# Design review: an antibody Fv against prefoldin subunit beta

Target, prefoldin subunit beta: MEMDQETQAKIQELQSYEQNLQALLMQKQAFQMELSETENALKEITSSNEDVFKIVGNIMIKSDKNKIEEDLRKKKDLMDLRLKSIEKQEADLAKQADELKKEVMKKIK

Starting Fv: VH: DVQLQESGPSLVKPSQTLSLTCSVTGDDIALHEYSWIRKFPGNRLEYMGYVNFIGLTKYNPSLKSRISITRDTSKNQYYLDLNSVTTEDTATYYCANEFNLYWGQGTLVTVSA VL: DIVLTQSPATLSVTPGNSVSLSCRASQSVDIFLHWYQQKSHESPRLLIKAISLRESGIPSRFSGSGSGTDFTLSINSVETEDFGMYFCQQDDSNPPTFGGGTKLEIK

Modelled complex:
């Protein structure tokens, strides 16, 4: 069945939505990984009485445990916010793609 | 540090298109979300819309038929076009980065005959 | 649109005293409630994001709290540099919206 010019344009638009959804997914996964790493660091620092060190260049320097913990908590909260924001953008884009897909399917028999 | 600067006309006639540029330094706009926000006389703030890291836009529904946000990542600039302006569009226009952490200085645009 | 109602509209305070600014949302905004300060002739400045996350460089006398629909910005021991406008903002639902503002002024 030959598709008219309007339907062909909508199929190309749908392909663009799918590419953009993949880009959002990749960024979401990067945020999830960073969040997990931050949570693990918080778990280690809060469950241990051992000294805390940070790397500056190639040198390890003993650091204030309370300040490092505070910085990690702020980082975690920021990553939570970024993750929720990108999930909302992904959901919105997926909804738009689904609506377009239904429109295209009506024209194909 | 990230710095944003709005530029464009300070006076626009009714029914014309308001066009503004935001120039960004200290950040690559291809990596983050950027937005336009305006402040009306009387201290009312209105979020106008954004362009995200992959170039997708989302607009305030009240402006959807009139607003366009675009970007040029090679110039590290993004743009606001607001069509068919009226005197009610008189405001100070701000560009802002992701999570509105950094704002431009703002530019007052007056719509008057 | 989600309406954010800030109260009081104007708050007069003597420096050194503590104040609380209220923001009430017409529906739940999850964690997506943010606070801005705007002094005369300046751009808005983000103070607190996600209810309680104080931005870098913001004095510890500023704190945020609340949940659901009721949110509070607290300023312990107000300093003269704190006078100006304060806005809450939500970005849970499109469009993002701002409250009408609270003016903090010297008593």
């Amino acid at each position: 069945m030959e598709m008219d010019q309007e339907t062909q344009a909508k199929i190309q638009e749908l392909q663009s939505y799918e590419q953009n959804l993949q880009a959002l997914l990749m960024q979401k996964q990067a945020f999830q990984m960073e969040l997990s790493e931050t949570e693990n660091a918080l778990k280690e620092i809060t469950s241990s009485n051992e000294d805390v060190f940070k790397i500056v260049g190639n040198i390890m320097i003993k650091s204030d445990k309370n300040k490092i913990e505070e910085d990690l908590r702020k980082k975690k909260d920021l990553m939570d916010l970024r993750l929720k924001s990108i999930e909302k953008q992904e959901a919105d884009l997926a909804k738009q793609a689904d609506e377009l897909k239904k429109e295209v399917m009506k024209k194909i028999k | 540090d990230v710095q944003l600067q709005e530029s464009g006309p300070s006076l626009v006639k009714p029914s014309q298109t308001l066009s503004l540029t935001c120039s960004v330094t200290g950040d690559d706009i291809a990596l983050h979300e950027y937005s336009w926000i305006r402040k009306f006389p009387g201290n009312r703030l209105e979020y106008m819309g954004y362009v995200n890291f992959i170039g997708l836009t989302k607009y305030n529904p009240s402006l959807k038929s009139r607003i366009s946000i675009t970007r040029d990542t090679s110039k590290n600039q993004y743009y606001l076009d607001l069509n068919s302006v009226t005197t009610e569009d008189t405001a100070t226009y701000y560009c802002a980065n992701e999570f509105n952490l950094y704002w431009g200085q703002g530019t007052l645009v007056t719509v008057s005959a | 649109d989600i309406v954010l109602t800030q109260s009081p509209a104007t708050l007069s305070v003597t420096p050194g005293n503590s104040v609380s600014l209220s923001c009430r949302a017409s529906q739940s905004v999850d964690i997506f409630l943010h606070w801005y300060q705007q002094k005369s002739h300046e751009s808005p400045r983000l103070l607190i994001k996600a209810i309680s996350l104080r931005e870098s460089g913001i004095p510890s006398r500023f704190s945020g709290s609340g949940s659901g629909t009721d949110f509070t910005l607290s300023i312990n021991s107000v300093e003269t540099e704190d006078f100006g406008m304060y806005f809450c903002q939500q970005d849970d639902s499109n469009p993002p919206t701002f409250g009408g503002g609270t003016k903090l002024e010297i008593k």

The site is helical, with leucines set among charged and polar side chains. Initially the heavy chain covers Asn20, Ala23, Leu24 and Gln27 and reaches Arg82, Gln89 and Asp92, while the light chain meets Asp77, Leu81, Lys84 and Lys88. Binder residues carry H: (heavy) or L: (light), target residues have no prefix, and numbering is sequential along each chain.

All structures and binding outcomes here are computed predictions, not measurements. Each candidate is built on and compared with the template, the best design so far.

## 1. L:Phe32His, L:Leu53Val, L:Asp91Ser

L:Phe32 rests against Leu81, Lys84 and Lys88, L:Leu53 meets Asp77, and L:Asp91 makes a backbone hydrogen bond to Lys88. With these changes, predicted binding comes out about equal to the template's, so the starting design stays. The histidine hydrogen-bonds to Lys88 and H:Phe99 reaches Ser85, perhaps offsetting the faint contacts of valine and serine.

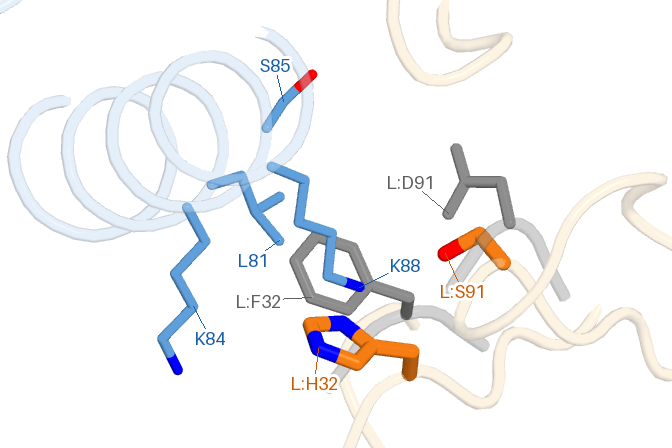
L:Phe32His and L:Asp91Ser near Leu81, Lys84 and Lys88, with old side chains gray, new ones orange and target residues blue. In every panel, a dashed line is a polar contact in that particular model; the text goes by what most predictions agree on, which may be fewer bonds.

## 2. H:Tyr50Phe, H:Phe99Tyr, L:Asp92Asn

H:Tyr50 touches Gln89, H:Phe99 covers Leu81 and Arg82, and L:Asp92 holds Lys88 by a salt bridge and a backbone hydrogen bond. Applied to this binder, the set is predicted to be detrimental. Both rings keep their partners, and the new tyrosine adds Leu78. The neutral asparagine retains only the backbone bond, so the missing charge pair may be the cost here.

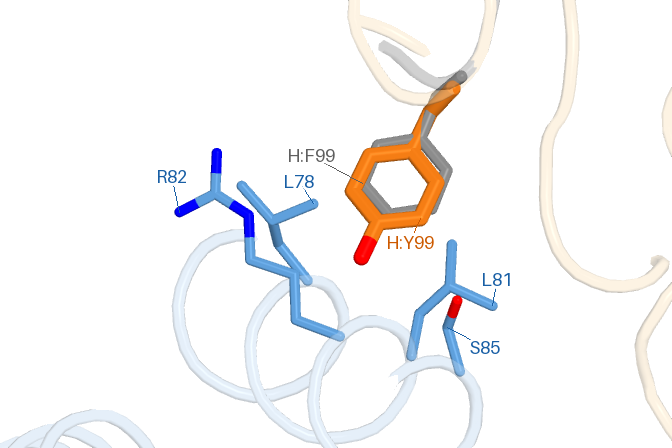
H:Phe99Tyr beside Leu78, Leu81 and Arg82.

## 3. H:Ile54Val, H:Leu56Asp, L:Phe32Pro, L:Leu53Val

H:Ile54 lies across Asn20, Ala23 and Leu24, and H:Leu56 spans Asn20 and Leu93. L:Phe32 and L:Leu53 cover the stretch from Asp77 to Lys88. The combination is a large predicted loss for binding, and no reliable complex emerges. Nonpolar surface shrinks on both chains, and proline may distort CDR-L1, but the causes cannot be separated.

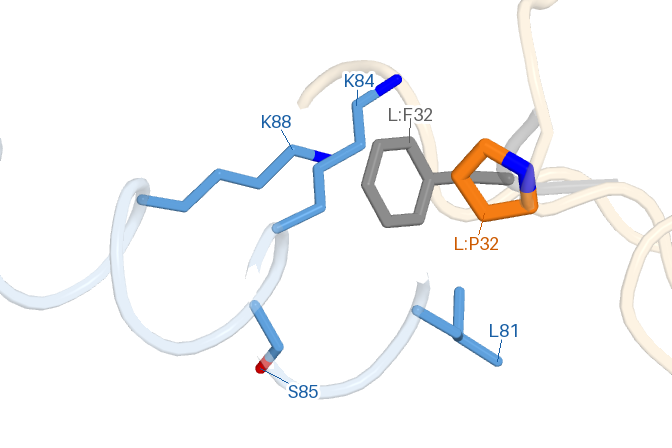
L:Phe32Pro with Leu81, Lys84 and Lys88.

## 4. L:Ile31Tyr, L:Ala50Val, L:Asp92Trp

L:Ile31 leans on Lys84, L:Ala50 has no lasting partner, and L:Asp92 pairs with Lys88. In silico, this candidate's affinity declines relative to the template. Tyrosine keeps Lys84 and valine gains Leu81, but tryptophan disengages from the target. It plausibly gives up both links to Lys88 for nothing in return.

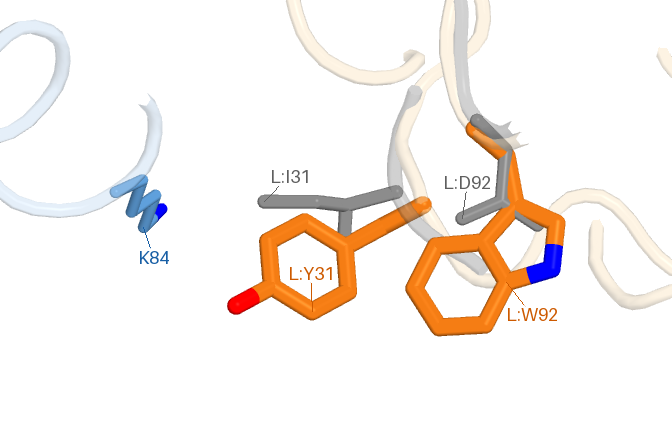
L:Ile31Tyr and L:Asp92Trp near Lys84, with the old binder laid onto the new pose.

## 5. H:Leu56Asp, H:Glu98Arg, L:Asp92Gln

H:Leu56 touches Asn20 and Leu93, while H:Glu98 and L:Asp92 form salt bridges with Arg82 and Lys88. With these changes, modelled binding comes out far weaker, and the placement is uncertain. Arginine would face another positive charge, glutamine cannot form a salt bridge, and aspartate would put a charge beside Leu93. Any of these could contribute.

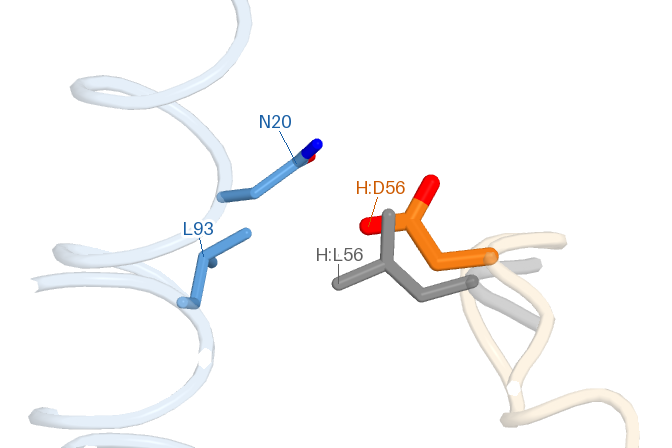
H:Leu56Asp near Asn20 and Leu93, with the variant laid onto the earlier design's pose.

## 6. H:Phe53Pro, L:Phe32Tyr, L:His34Arg

H:Phe53 contacts Leu24, Gln27 and Ile86, L:Phe32 contacts Leu81, Lys84 and Lys88, and L:His34 grazes Leu81. The set is predicted to be neutral for binding, and the template stays. Proline keeps only Gln27, tyrosine only Lys84, and arginine finds no stable partner. L:Lys49 also leaves Leu81, while H:Phe99 gains Ser85. So much lost contact at no evident cost suggests that neither original phenylalanine is essential.

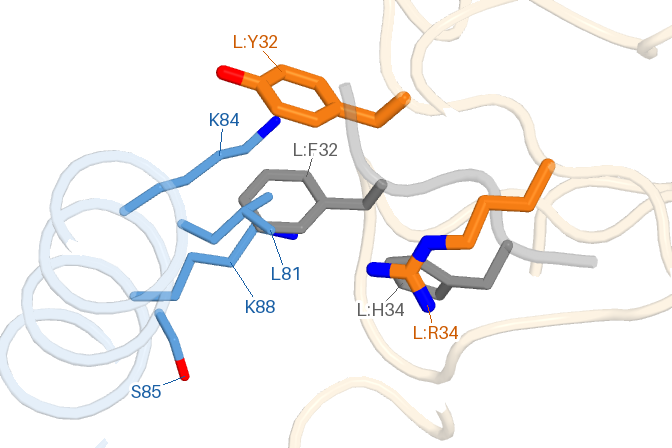
L:Phe32Tyr and L:His34Arg near Leu81, Lys84 and Lys88.

## 7. H:Phe53Tyr, H:Phe99Tyr, L:Leu53Phe

H:Phe53 sits against Leu24, Gln27 and Ile86, H:Phe99 against Leu81 and Arg82, and L:Leu53 against Asp77. Together the changes are a predicted loss for binding. H:Tyr53 drops Leu24, L:Phe53 keeps Asp77, and H:Tyr99 adds Leu78 and a hydrogen bond to the Leu81 backbone. The contacts do not explain the decline well. H:Phe99Tyr also appears in candidate 2, so its hydroxyl may be unwelcome among these leucines.

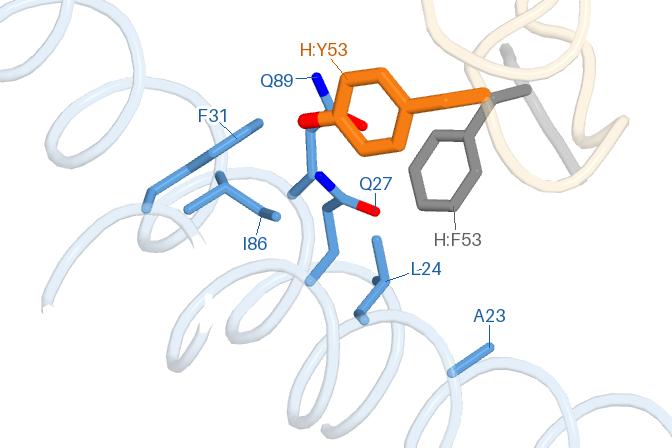
H:Phe53Tyr near Leu24, Gln27 and Ile86.

## 8. H:Tyr50Glu, H:Leu56Trp, H:Lys58Phe, H:Glu98Ser

H:Tyr50 meets Gln89, H:Leu56 meets Asn20 and Leu93, and H:Lys58 and H:Glu98 pair with Asp92 and Arg82. In silico, affinity falls far below the template's, with no dependable binding geometry. Removing two salt bridges while adding an acid in the region of Asp92 may be too much at once.

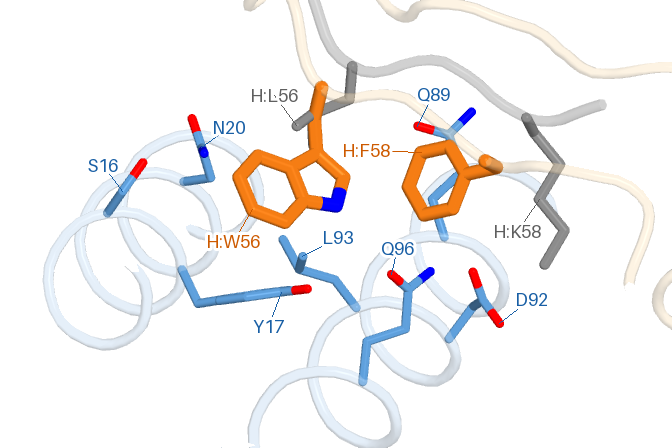
H:Leu56Trp and H:Lys58Phe near Asn20, Asp92 and Leu93.

## 9. H:Phe53Leu, H:Leu56Trp, L:Ile31Val

H:Phe53 touches Leu24, Gln27 and Ile86, H:Leu56 touches Asn20 and Leu93, and L:Ile31 touches Lys84. Predicted binding comes out about level with the template, which is retained. The new leucine lies against Gln27 and Phe31, tryptophan keeps Leu93, and valine only brushes Lys84. These positions seem tolerant of size, and H:Leu56Trp alone is unlikely to explain candidate 8.

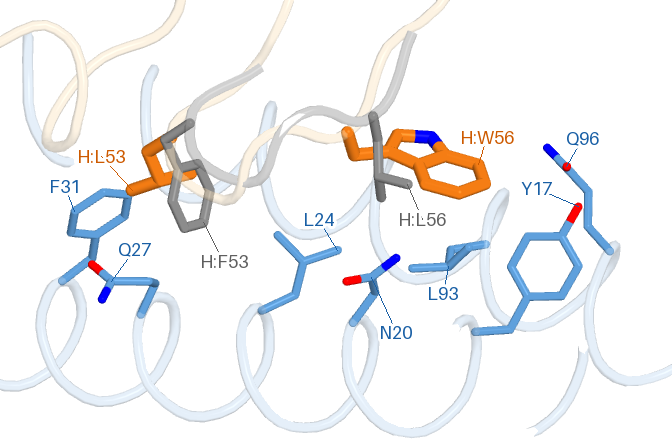
H:Phe53Leu and H:Leu56Trp with Asn20, Gln27, Phe31 and Leu93.

## 10. H:Ile54Phe, H:Lys58Arg, H:Phe99Leu, L:Phe32Leu

H:Ile54 covers Asn20, Ala23 and Leu24, H:Lys58 pairs with Asp92, and the two phenylalanines share Leu81. Applied to this binder, the set is predicted to be strongly detrimental, and the Fv cannot be placed reliably. Each change preserves charge or hydrophobicity, so shape is the likelier problem. As in candidate 3, H:Ile54 is among the residues replaced.

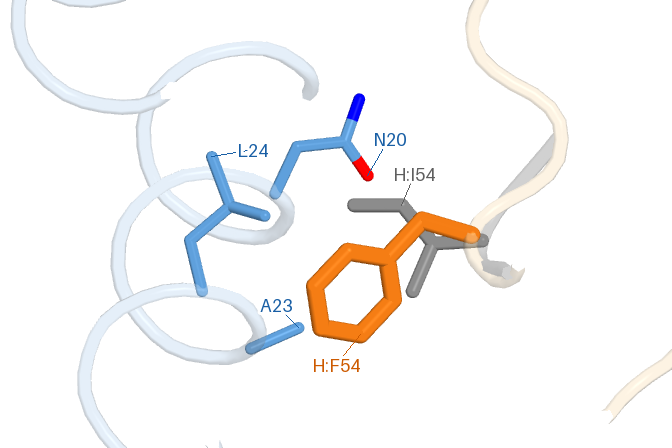
H:Ile54Phe near Asn20, Ala23 and Leu24, with the variant laid onto the earlier design's pose.

## 11. H:Asn52Phe, L:Ile31Thr, L:Ser93Lys

H:Asn52 hydrogen-bonds to Gln89, L:Ile31 meets Lys84, and L:Ser93 makes no persistent contact. The trio is a large predicted loss for binding and yields no trustworthy complex. A phenyl ring cannot replace the amide's hydrogen bond, and the added lysine may be repelled by Lys84 and Lys88.

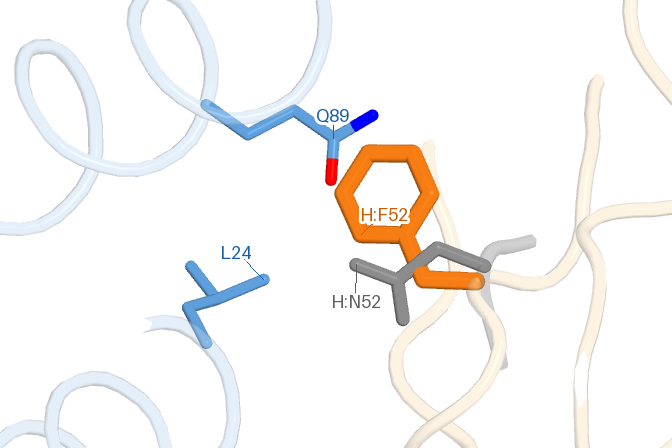
H:Asn52Phe with Leu24 and Gln89.

## 12. L:Phe32Ala, L:Leu53Met, L:Pro96Glu

L:Phe32 lies against Leu81, Lys84 and Lys88, L:Leu53 meets Asp77, and L:Pro96 has no regular partner. In silico, affinity improves, and this candidate becomes the template. Methionine keeps Asp77, while neither alanine nor glutamate engages the target consistently, so direct contacts do not explain the gain. Extra negative charge may suit the lysine-bearing helix, or removing the ring may give the loops room to settle.

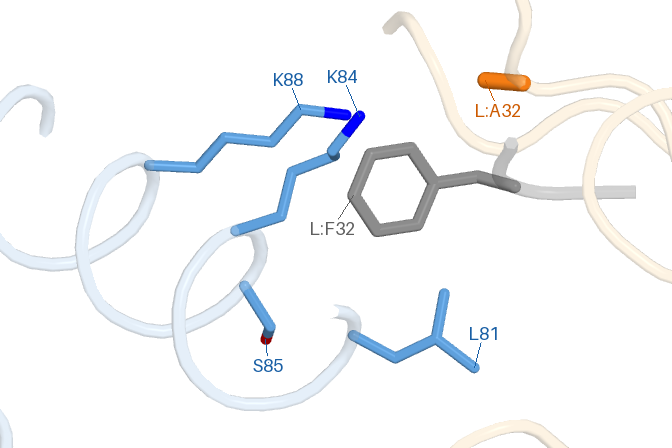
L:Phe32Ala near Leu81, Lys84 and Lys88.

## 13. H:Glu33Met, H:Leu56Ser, H:Lys58Phe, L:Asn94Ser

H:Glu33 hydrogen-bonds to Gln89, H:Leu56 touches Asn20 and Leu93, H:Lys58 pairs with Asp92, and L:Asn94 has no fixed partner. With these changes, predicted binding comes out stronger, and all four carry forward.

Methionine rests on Gln89, phenylalanine lies against Asp92, and H:Ser56 hydrogen-bonds to Asn20. Asp92 now takes hydrogen bonds from L:Ser94 and H:Tyr50, the H:Thr57 backbone bonds to Gln96, and L:Glu96 forms a salt bridge with Lys88. This network plausibly outweighs the lost salt bridges to Asp92 and Arg82 and a lost contact between H:Phe99 and Leu78. H:Lys58Phe also occurs in candidate 8, where H:Tyr50 is absent, so its value may depend on its neighbors.

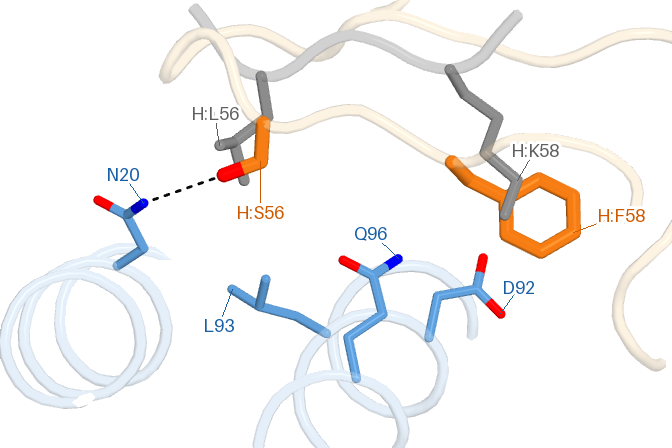
H:Leu56Ser and H:Lys58Phe with Asn20, Asp92, Leu93 and Gln96.

## 14. H:Ser56Leu, H:Glu98Asp, L:Met53Leu, L:Asp91Thr

H:Ser56 hydrogen-bonds to Asn20 and H:Glu98 now to Ser85, while L:Met53 meets Asp77 and L:Asp91 skims Lys88. The set is predicted to be detrimental to binding. H:Leu56 again touches Asn20 and Leu93, the shorter aspartate falls out of contact, L:Leu53 adds Lys74, and threonine grazes Leu81 and Lys88. Nearby packing shifts both ways, but the two lost hydrogen bonds are a likely cost.

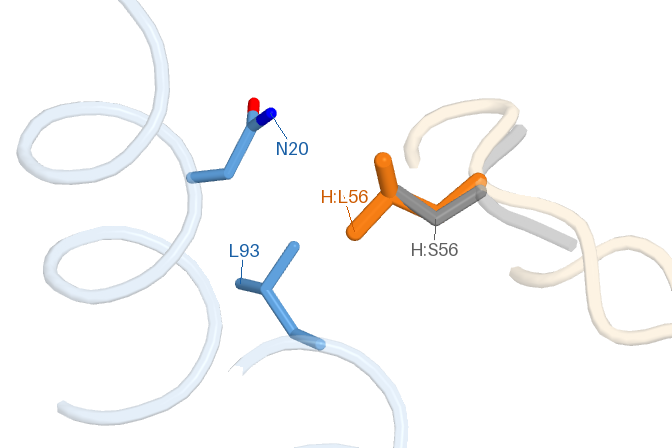
H:Ser56Leu beside Asn20 and Leu93.

## 15. H:Asn52Ser, H:Thr57Glu, L:Asp91Tyr

H:Asn52 bonds to Gln89, the H:Thr57 backbone bonds to Gln96, and L:Asp91 lightly touches Lys88. The changes are a predicted loss for binding. Glutamate preserves the backbone bond and tyrosine reaches Leu81, but serine touches Gln89 without a hydrogen bond. H:Ser56 also loses its bond to Asn20, H:Ile54 leaves Ala23, and H:Phe99 moves from Arg82 to Lys84. The asparagine may help hold CDR-H2 in register.

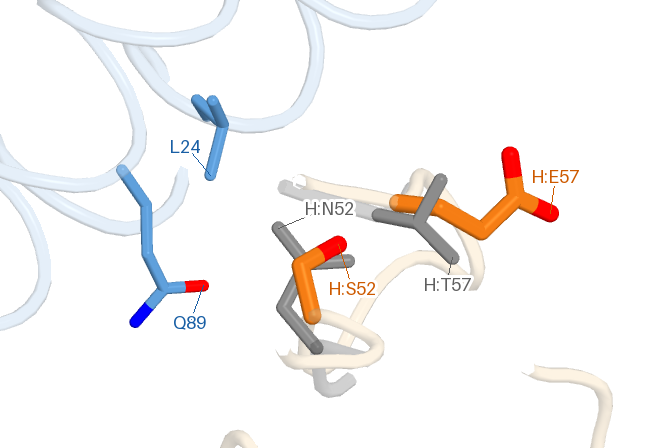
H:Asn52Ser and H:Thr57Glu with Leu24 and Gln89.

## 16. H:His32Asp, L:Met53Leu, L:Asp92Leu

H:His32 brushes Arg82, L:Met53 meets Asp77, and L:Asp92 now pairs with Lys84. In silico, affinity improves, making this the new template. L:Leu53 lies against Lys74 and Leu78, and L:Leu92 against Lys84, whose long carbon chain offers nonpolar surface. L:Asp30 also contacts Lys84, though it comes close to the like-charged Asp80, and H:Phe99 leaves Leu81 and Ser85.

With L:Asp30 and L:Glu96 available to pair with the lysines, an acid at L:92 may have become redundant. H:Asp32 has no consistent contact, although it could favor Arg82 from a distance. No single change can be credited.

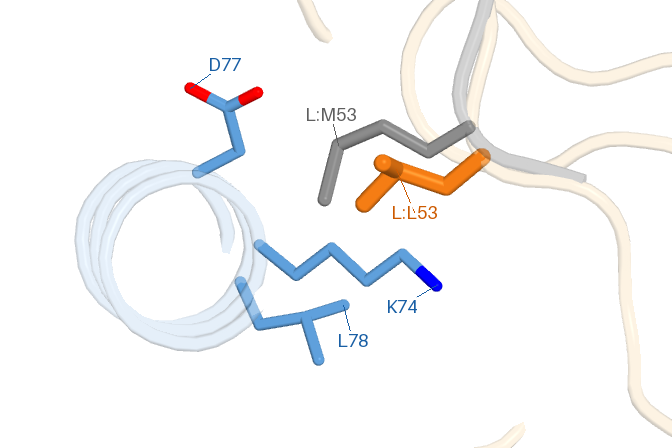
L:Met53Leu near Lys74, Asp77 and Leu78, with the old binder laid onto the new pose.

## 17. L:Leu53Trp, L:Leu92Asn, L:Ser94Ala

L:Leu53 covers Lys74 and Leu78, L:Leu92 covers Lys84, and L:Ser94 touches Lys88 while bonding to Asp92. With these changes, predicted binding comes out far weaker, and the template stands. Tryptophan trades Leu78 for Asp77, asparagine only grazes the two lysines, and alanine lacks the hydroxyl that holds Asp92. L:Asp91 also loses its backbone bond to Lys88. The light chain's hold probably loosens at several points together.

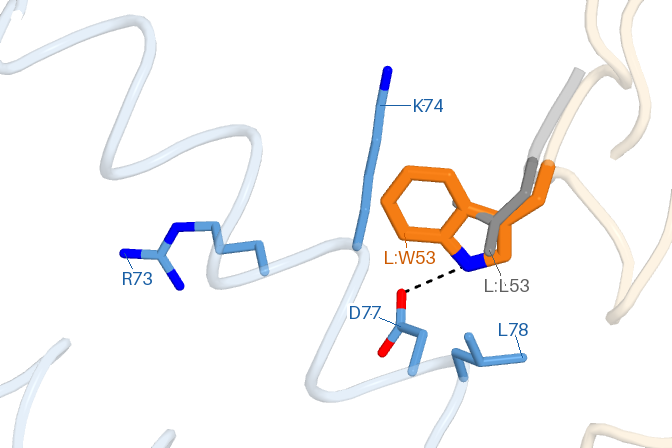
L:Leu53Trp near Lys74, Asp77 and Leu78.

## The final design

Candidate 16 is the best overall, with a confidently modelled interface and far stronger predicted binding than the start. It carries H:His32Asp, H:Glu33Met, H:Leu56Ser, H:Lys58Phe, L:Phe32Ala, L:Asp92Leu, L:Asn94Ser and L:Pro96Glu.

Final Fv: VH: DVQLQESGPSLVKPSQTLSLTCSVTGDDIALDMYSWIRKFPGNRLEYMGYVNFIGSTFYNPSLKSRISITRDTSKNQYYLDLNSVTTEDTATYYCANEFNLYWGQGTLVTVSA VL: DIVLTQSPATLSVTPGNSVSLSCRASQSVDIALHWYQQKSHESPRLLIKAISLRESGIPSRFSGSGSGTDFTLSINSVETEDFGMYFCQQDLSSPETFGGGTKLEIK

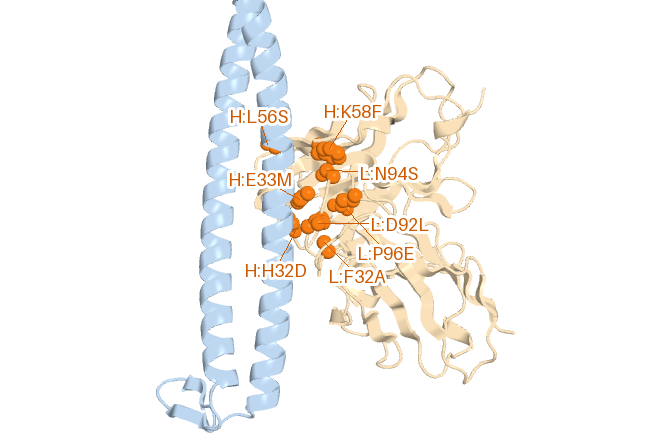
The final complex, with the target pale blue, the binder pale orange and side chains that differ from the start as orange spheres.

## What the target wants

Every candidate combines changes, so these preferences are inferred. On the heavy chain, the predictions favor isoleucine at H:54 over Ala23 and Leu24, and phenylalanine at H:99 against Arg82. They favor neutral hydrogen-bonding groups for the polar residues: H:Asn52 for Gln89, H:Ser56 for Asn20, and H:Tyr50 with L:Ser94 for Asp92. H:Met33 and H:Phe58 add packing around Gln89 and Asp92.

On the light chain, they favor acids at L:30 and L:96 for Lys84 and Lys88, with leucine at L:92 once those are present. A medium nonpolar side chain suits L:53, and alanine suffices at L:32.

The predictions argue against replacing H:Asn52, H:Ile54, H:Glu98 or H:Phe99, and against aspartate at H:56, aromatic rings at L:53 and amides at L:92. Individual salt bridges appear expendable when hydrogen bonds and close packing take their place.